The target is a Nif11 domain-containing protein from the cyanobacterium Prochlorothrix hollandica PCC 9006 (CALU 1027). Its site is assembled from helices and loops in the early, middle and late parts of the chain, and combines nonpolar side chains with polar and charged ones.

Target sequence: MSQPLNPTVSAFSQALERSPQHLERLRSFTSPLEVVTLAQDMGFELSPGDTKDLFQQAYLQWWSRIDPQFQPLFDTLRTDPALNHRHRDCKTPADVLALAAELGYPMTLAELQTLAAVALAQPGFSCEKLWFQSLGLGTV

The starting design is a helical minibinder of 75 residues: SRRENIKEYIFILLEWLKNMPDNEFQEKIREKMYKEIIELLEQLGMTLEEYAKEVDVDEDMKKFIKELEKKLKKQ

Folding the sequences together gives this model.
């Protein structure tokens, strides 16, 4: 089921694509409020709903670029409240590998590192970038 | 309204923190987002406990808020 495009998010995203300085600022952000502040500096007033749509768009961009065998895993982790709690308890990459295997998606460390690299290569800010960074994947 | 937007931003930050792994790499990120939450709460004139009650957050979020405050009160 596709969602309608958010015009404010689309306009902000287009402006970012044309501004290397603002994209460079995004690389260091660790909070969604920093993104809202950047948008204000650029002339965009993001509502909380716009902000949620922006992060959903970032998730879908990452999700669409990863190995399809792992797409159902991450969609399930994002949407199933019981499983969402379990992913929060992961403290290391090994914990993530164990959870993935338990859920029927056995994954090597190299495959997990590739999923993280896809997230870190994206120019925008995302929840996925922070999550992988917090596990020590693709730091620096 | 501005007041309702602030309440929603606090909830967004809390959800992000709740969904992140609980490990040492999070400490600076948690500290930063917690400070942002406190600043937003000051604009509303309420504590985090009062916020949780007013927004009627679920039991899982109540537990997370208690854990979060415990870890970050040394600031």
């Amino acid at each position: 089921m596709s969602q309608p495009l958010n015009p404010t998010v689309s306009a902000f995203s287009q402006a970012l694509e044309r501004s290397p300085q603002h994209l460079e600022r995004l690389r260091s952000f660790t909070s969604p409020l920093e993104v809202v502040t950047l948008a204000q500096d650029m002339g965009f007033e993001l509502s909380p709903g716009d902000t949620k749509d922006l992060f959903q768009q970032a998730y879908l961009q990452w999700w669409s670029r990863i190995d399809p065998q792992f797409q159902p895993l991450f969609d399930t982790l994002r949407t199933d409240p019981a499983l969402n709690h379990r992913h929060r308890d992961c403290k290391t990459p090994a914990d993530v590998l164990a959870l993935a295997a338990e859920l029927g998606y056995p994954m090597t460390l190299a495959e997990l590192q590739t999923l993280a690299a896809v997230a870190l290569a994206q120019p925008g800010f995302s929840c996925e970038k922070l999550w992988f960074q917090s596990l020590g994947l693709g730091t620096v | 309204s501005r007041r309702e937007n602030i309440k929603e931003y606090i909830f967004i930050l809390l959800e992000w923190l709740k969904n992140m792994p609980d490990n040492e790499f999070q400490e600076k990120i948690r500290e930063k987002m917690y400070k942002e939450i406190i600043e937003l709460l000051e604009q509303l004139g309420m504590t985090l406990e009062e916020y949780a009650k007013e927004v009627d957050v679920d039991e899982d979020m109540k537990k997370f808020i208690k854990e979060l405050e415990k870890k970050l009160k040394k600031q």

All structures and binding effects described here are computed predictions, not experimental findings.

At the start, the binder's first helix lies against target Pro32, Leu33, Pro48 and their neighbours, and the following loop reaches target Arg88, Lys91 and the stretch from Leu130 to Leu135. The binder's second helix runs past target Thr30 to Glu34. Each step makes substitutions in the parent, the best design up to that point.

The first step combines Tyr9Phe and Glu36Ala, and the predicted hold on the target is far looser. In the parent, Tyr9 of the first helix rests on target Leu33, Val36 and Pro48 and hydrogen-bonds to the Leu46 backbone. Binder Glu36, in the second helix, hydrogen-bonds to target Ser31 and touches Leu33. Neither new side chain can form such bonds, but the variant cannot be placed reliably on the target, and the two effects are not separated. The parent is kept.

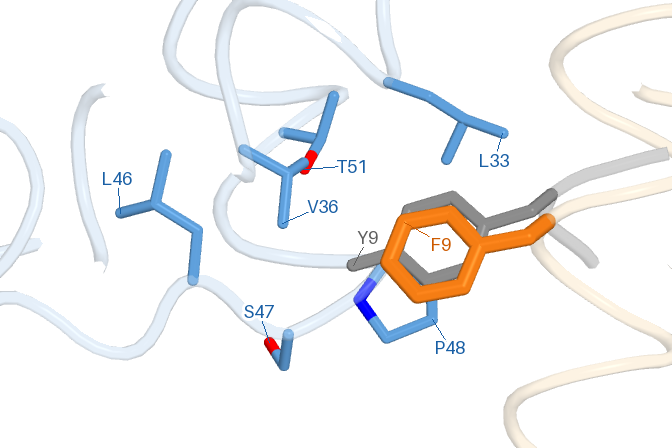
Tyr9Phe is shown with the old side chain in gray, the new one in orange, and target residues including Leu33, Val36, Leu46 and Pro48 in blue. The close-ups each come from a single predicted structure, whose polar contacts are dashed; the text counts only contacts that most of the models share.

Compared with the parent, Ile12Val is predicted to bind more weakly. Ile12, in the first helix, lies against target Pro48 and Lys52, whereas valine keeps Lys52 and exchanges Pro48 for Pro32. Farther away, binder Lys18 leaves target Arg88 and binder Pro21 leaves target Leu135. Valine is one carbon smaller and probably fills this space less well, so isoleucine stays.

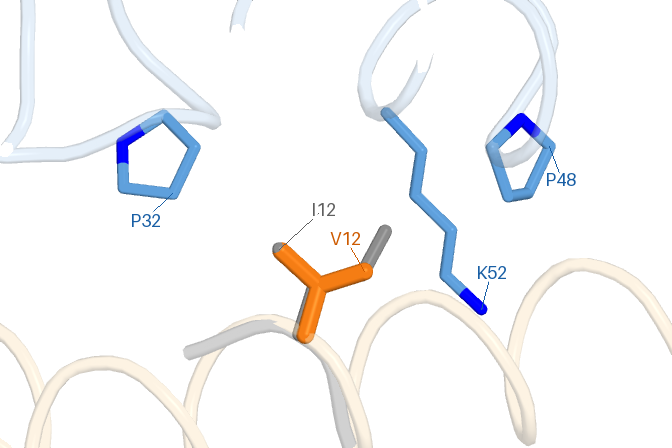
Ile12Val is shown with target Pro32, Pro48 and Lys52.

With Ile12Met, Gln26Asn and Glu36Val, interaction with the target is expected to be strongly disfavoured. No dependable bound arrangement emerges, so the new contacts are unknown. Gln26, in the second helix, only grazes target Ser134 in the parent. Reshaping the packing at position 12 or losing the bond from binder Glu36 to target Ser31 therefore seems a likelier cause. None of the three is retained.

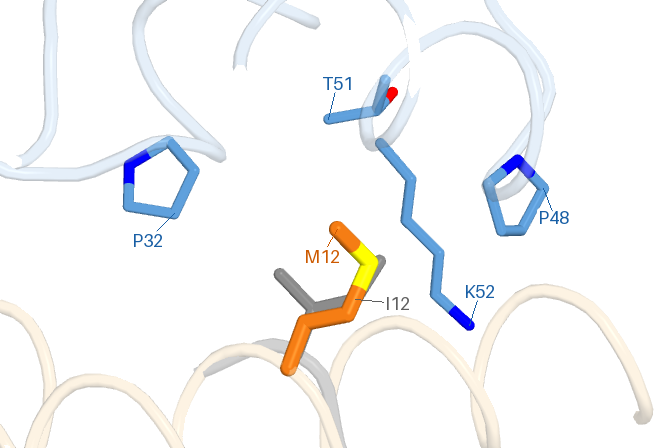
Ile12Met is overlaid on the parent's pose beside target Pro32, Pro48, Thr51 and Lys52.

Assessed for binding, the variant carrying Asn5Asp, Glu8Asp and Tyr9Ile is predicted to bind far less strongly than the parent. All three original residues meet target Pro48 from the first helix, and Glu8 also forms a salt bridge with target Lys52. A shorter acid and the loss of the aromatic ring could undermine this patch, although the variant's position is too uncertain to confirm that. The parent stands.

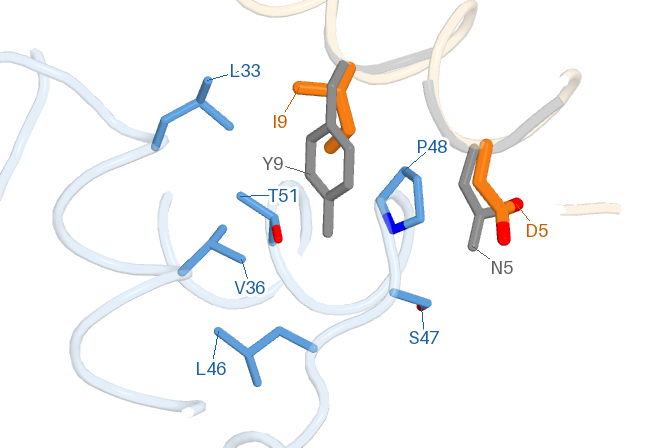
Tyr9Ile and Asn5Asp are overlaid on the parent's pose near target Leu33, Val36 and Pro48.

For Met20Leu, computed affinity improves on the parent. Both side chains reach from the binder's loop to target Leu130. Binder Ile12 gains contact with target Pro32, while binder Asn19 loses its hydrogen bond to target Asn84 and binder Leu40 leaves target Leu33. These contacts do not clearly explain the gain, though the less flexible leucine may cost less to hold in place. Met20Leu is carried forward.

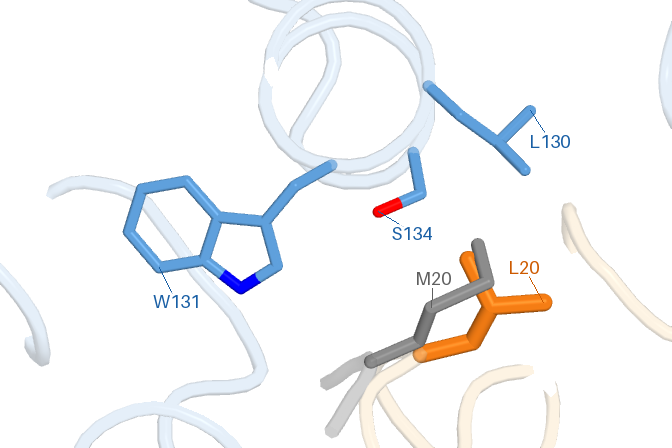
Met20Leu is shown with target Leu130, Trp131 and Ser134.

The next change is Asn19Glu with Pro21Leu, and the modelled hold on the target is looser. Glu19, at the end of the first helix, turns a glancing contact with target Asn84 into a hydrogen bond. Leu21 keeps the loop proline's contacts with target Trp131, Ser134 and Leu135 and adds Arg88 and Cys90, and binder Gln26 gains a bond to the target Leu130 backbone. However, binder Asn23 loses its bond to the target Lys91 backbone, and binder Asp60 its salt bridge with target Arg88. Those losses, or a more mobile loop without proline, may outweigh the additions. The pair is dropped.

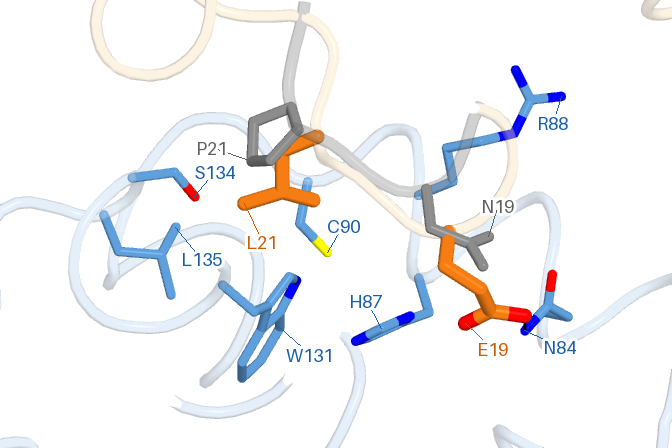
Pro21Leu and Asn19Glu are shown with target Asn84, Arg88, Cys90, Trp131 and Leu135.

Against the parent, Lys18Gln with Ile29Pro gives stronger predicted binding. Lys18, in the first helix, puts a positive charge beside target Arg88, whereas neutral glutamine keeps the contact and adds a hydrogen bond. Pro29, in the second helix, touches target Thr30 and Leu130 just as isoleucine does. Binder Asp22 loses a backbone hydrogen bond to target Lys91. Relief of charge repulsion is a plausible reason for the gain, but neither substitution is tested alone. Both enter the parent.

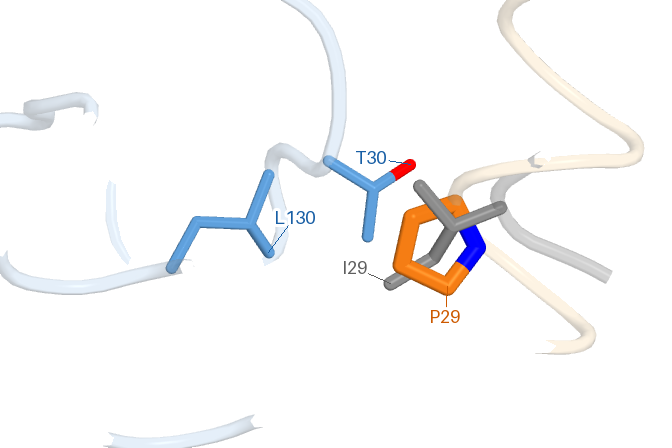
Ile29Pro is shown with target Thr30 and Leu130.

Under Glu8Met, Phe25His and Met33Tyr, the interaction is predicted to be heavily disfavoured. Met8 still meets target Pro48. In the second helix, Phe25 lies on target Ser134 and Gly136, but histidine only brushes Ser134. Tyr33 keeps methionine's contact with target Ser31, adds Thr30 and Pro32, and hydrogen-bonds to the Thr30 backbone. This mix of gains and losses does not account for so large a decline. The variant is set aside.

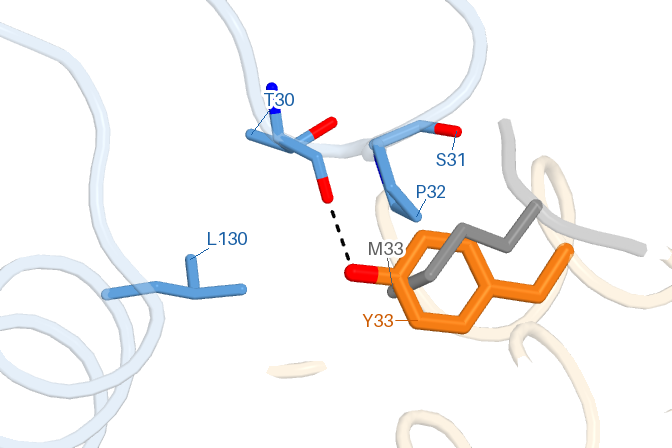
Met33Tyr is shown with target Thr30, Ser31, Pro32 and Leu130.

The variant with Glu8Leu and Lys32Thr is modelled as binding much less strongly than the parent. Leu8 stays on target Pro48, while position 32 in the second helix trades contact with target Glu34 for a hydrogen bond to Thr30. Binder Lys28 also reaches target Thr30, and the salt bridge from binder Asp60 to target Arg88 disappears. Removing charges near target Lys52 and Glu34 may weaken electrostatic attraction. Neither substitution is kept.

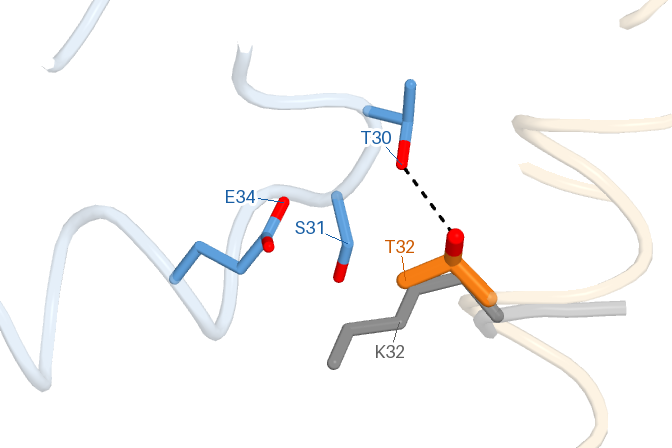
Lys32Thr is shown with target Thr30, Ser31 and Glu34.

For Trp16Phe, predicted affinity declines from the parent. Trp16 projects from the first helix into a largely nonpolar cluster of target Pro32, Phe55, Phe125, Ser126, Cys127 and Leu130. Phenylalanine no longer reaches target Ser126 or Leu130, although binder Met33 picks up target Pro32. The larger indole ring appears to span this surface better, and tryptophan stays.

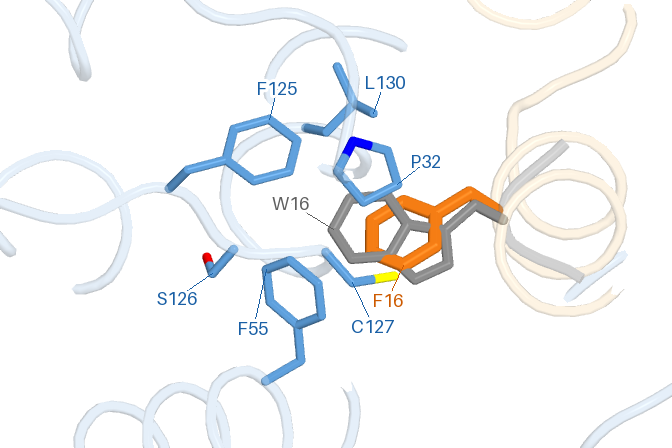
Trp16Phe is shown with target Pro32, Phe55, Phe125, Ser126, Cys127 and Leu130.

Leu13Tyr and Asp60Glu come next, and the expected hold on the target is far looser. In the parent, Leu13 of the first helix sits against target Pro32 and Leu33, and Asp60 of the fourth helix pairs with target Arg88. Tyrosine may be too bulky here, or the longer acid may pair less well, but there is no trustworthy model of the complex to decide between them. The parent is unchanged.

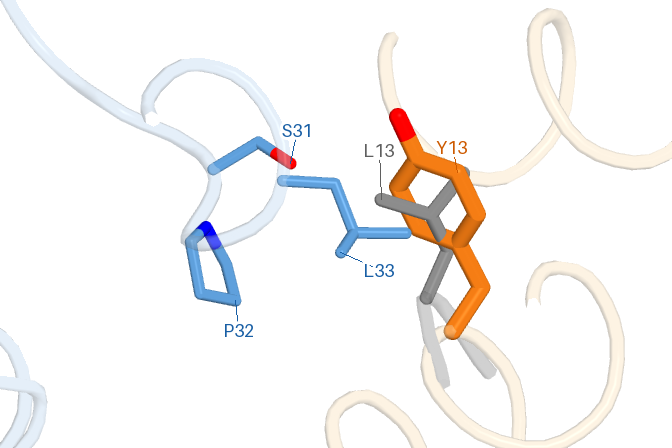
Leu13Tyr is shown with target Ser31, Pro32 and Leu33.

Relative to the parent, the combination of Tyr9Phe, Leu13Met and Phe25Leu is weaker in predicted binding. Phe9 touches target Val36, Ser47 and Pro48 but lacks tyrosine's Leu33 contact and Leu46 bond. Met13 preserves leucine's partners, and Leu25 scarcely reaches target Ser134 and Gly136. Binder Trp16, though unchanged, loses target Phe55, Phe125 and Ser126, which suggests that part of the cost is indirect. The set is discarded.

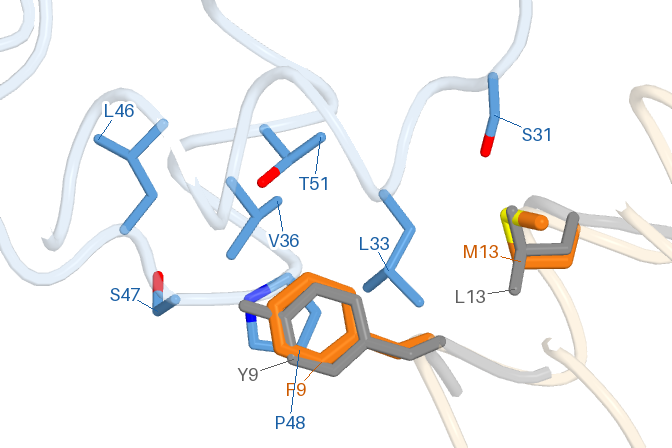
Tyr9Phe and Leu13Met are shown with target Ser31, Leu33, Val36, Ser47 and Pro48.

With Asn5Ile, Tyr9Arg and Lys28Trp, association is expected to be greatly disfavoured. In the parent, Asn5 touches target Pro48, and Lys28 of the second helix only skims target Thr30. Arginine at position 9 would bring a charge to the nonpolar patch of target Leu33, Val36 and Pro48. That mismatch is only a candidate explanation, since the variant has no well-defined placement. It is not carried forward.

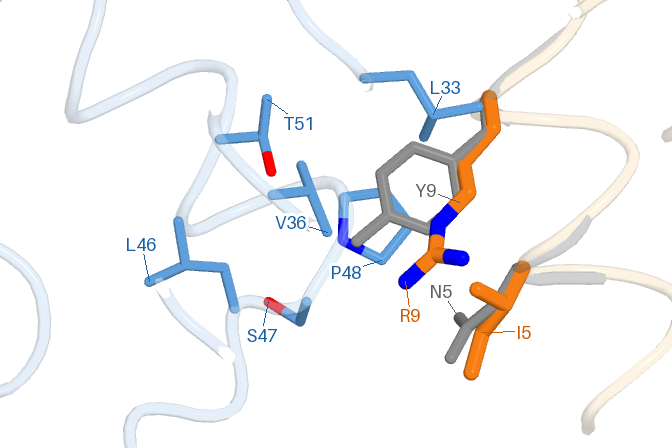
Tyr9Arg and Asn5Ile are overlaid on the parent's pose near target Leu33, Val36 and Pro48.

When Tyr9Trp and Asn23Trp are assessed together, the variant is predicted to bind less strongly than the parent. Trp9 retains target Leu33 and Pro48 but loses Val36 and the Leu46 bond. In the loop, Asn23 hydrogen-bonds to the backbones of target Lys91 and Ser134, whereas tryptophan finds no lasting partner. Binder Phe25 also comes off target Ser134 and Gly136, while binder Asp22 settles against target Lys91. The added bulk apparently fails to replace what is lost, and the parent is kept.

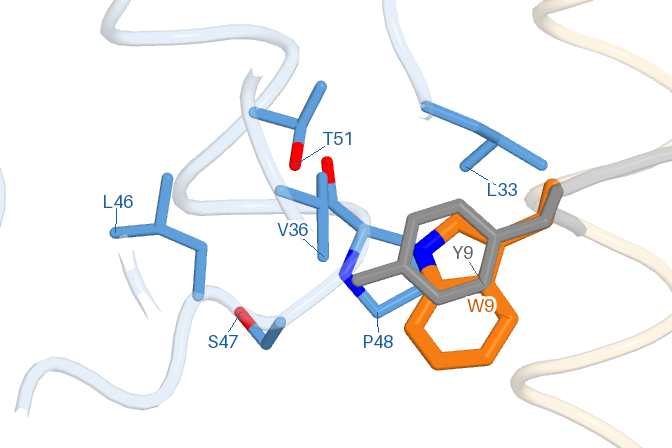
Tyr9Trp is shown with target Leu33, Val36, Leu46 and Pro48.

For Tyr9His, Asp22Ala and Asn23Asp, computed affinity falls far below that of the parent. His9 keeps target Pro48 and hydrogen-bonds to Thr51, but gives up Leu33, Val36 and the Leu46 bond. In the loop, Ala22 makes fuller contact with target Lys91, while Asp23 loses both of asparagine's bonds, perhaps because a carboxylate cannot donate hydrogen bonds to backbone carbonyls. Losses at both sites may contribute. The variant is dropped.

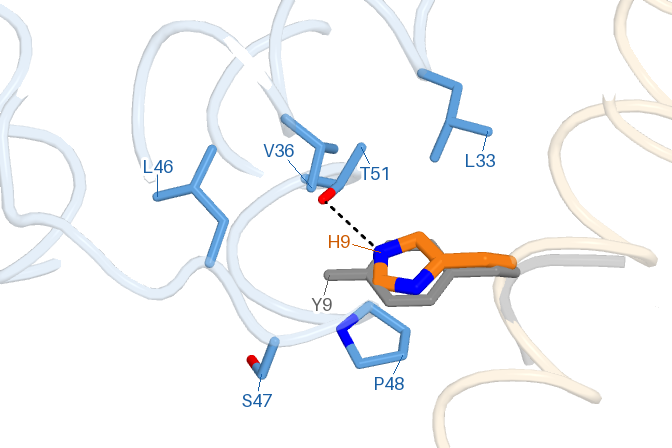
Tyr9His is shown with target Leu33, Val36, Pro48 and Thr51.

The following step joins Tyr9Phe, Phe25Asn and Gln26Ser, and the predicted hold on the target is tighter. Phe9 lacks the bond to target Leu46 but covers Leu33, Val36, Ser47 and Pro48. Asn25 gives up target Gly136, stays on Ser134 and adds a hydrogen bond to its backbone, while the shorter Ser26 largely withdraws from that residue. Binder Leu40 regains target Leu33. The new bond and preserved aromatic packing may explain the gain, though no single substitution can be credited. All three pass into the parent.

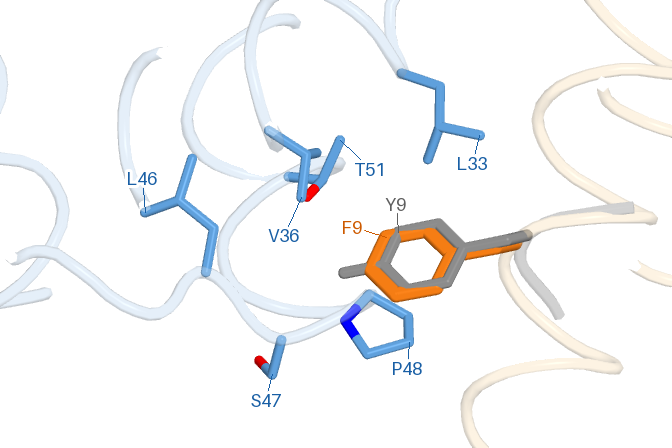
Tyr9Phe is shown with target Leu33, Val36, Ser47 and Pro48.

Glu36Gln and the parent are about equivalent in predicted binding. Glutamine keeps both the hydrogen bond to target Ser31 and the contact with Leu33, suggesting that this position does not need a charge. Binder Ile12 gains target Pro32, binder Lys32 forms a salt bridge with target Glu34, and binder Leu40 loses target Leu33. The parent retains glutamate.

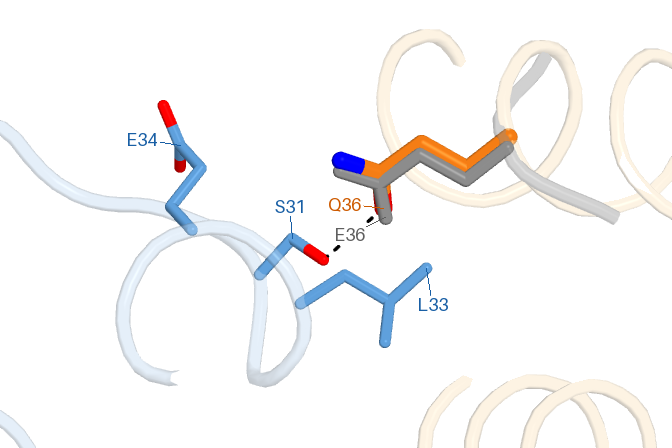
Glu36Gln is shown with target Ser31, Leu33 and Glu34.

Under Glu36Gln with Lys63Glu, the interaction is expected to be essentially unaffected. Gln36 again reproduces glutamate's contacts, and binder Lys32 gains target Ser31 and the Glu34 salt bridge. Position 63, in the fourth helix, has no persistent target contact with either charge, which probably explains why the reversal is tolerated. The parent stands.

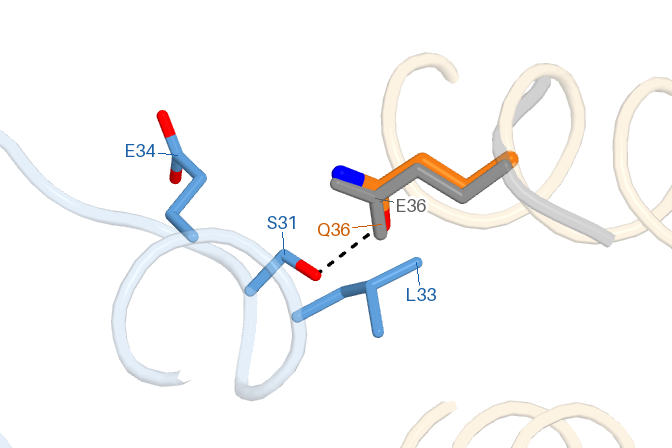
Glu36Gln is drawn beside target Ser31, Leu33 and Glu34.

The variant with Glu36Gln, Phe64His and Lys74Ala is predicted to bind about as strongly as the parent. Gln36 holds target Ser31 and Leu33, and binder Lys32 again pairs with target Glu34. Positions 64 and 74, in the fourth helix, do not consistently reach the target before or after substitution, in keeping with the neutral result. These substitutions are not adopted.

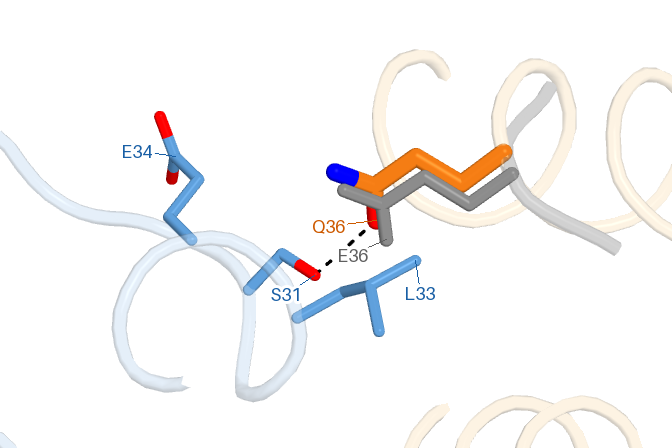
Glu36Gln appears alongside target Ser31, Leu33 and Glu34.

The best design overall carries Tyr9Phe, Lys18Gln, Met20Leu, Phe25Asn, Gln26Ser and Ile29Pro. It is predicted to bind far better than the starting design, and its interface is modelled with confidence.

Final sequence: SRRENIKEFIFILLEWLQNLPDNENSEKPREKMYKEIIELLEQLGMTLEEYAKEVDVDEDMKKFIKELEKKLKKQ

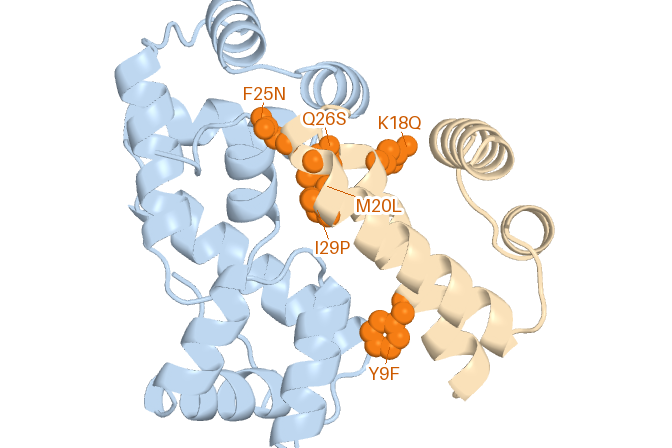
The whole final complex is shown with the target in pale blue, the binder in pale orange, and side chains that differ from the start as orange spheres.

Against this target, the predictions favour a closely fitted nonpolar face on the binder's first helix. Trp16 spans the cluster around target Phe55 and Leu130, Ile12 lies on target Pro48 and Lys52, and Leu13 covers target Pro32 and Leu33. Position 9 suits phenylalanine or tyrosine, although phenylalanine's result depends on the accompanying substitutions. In the loop, leucine is favoured over methionine at position 20, next to a proline that rests on target Trp131 and Leu135.

Around this core, the favoured designs use neutral amides: Gln18 beside target Arg88, and Asn23 and Asn25 bonded to the target backbone. They also retain Asp60 opposite target Arg88, Lys32 near target Glu34, and glutamate or glutamine at position 36 for target Ser31. The predictions argue most directly against shrinking binder Ile12 or Trp16. With less certainty, because the evidence comes from combined substitutions, they discourage a positive charge beside target Arg88, isoleucine, arginine, histidine or tryptophan at binder position 9, tyrosine at 13, nonpolar replacements for Glu8 or Glu36, and the loss of Asn23. Added contacts alone do not ensure better predicted binding, particularly when existing ones are given up elsewhere.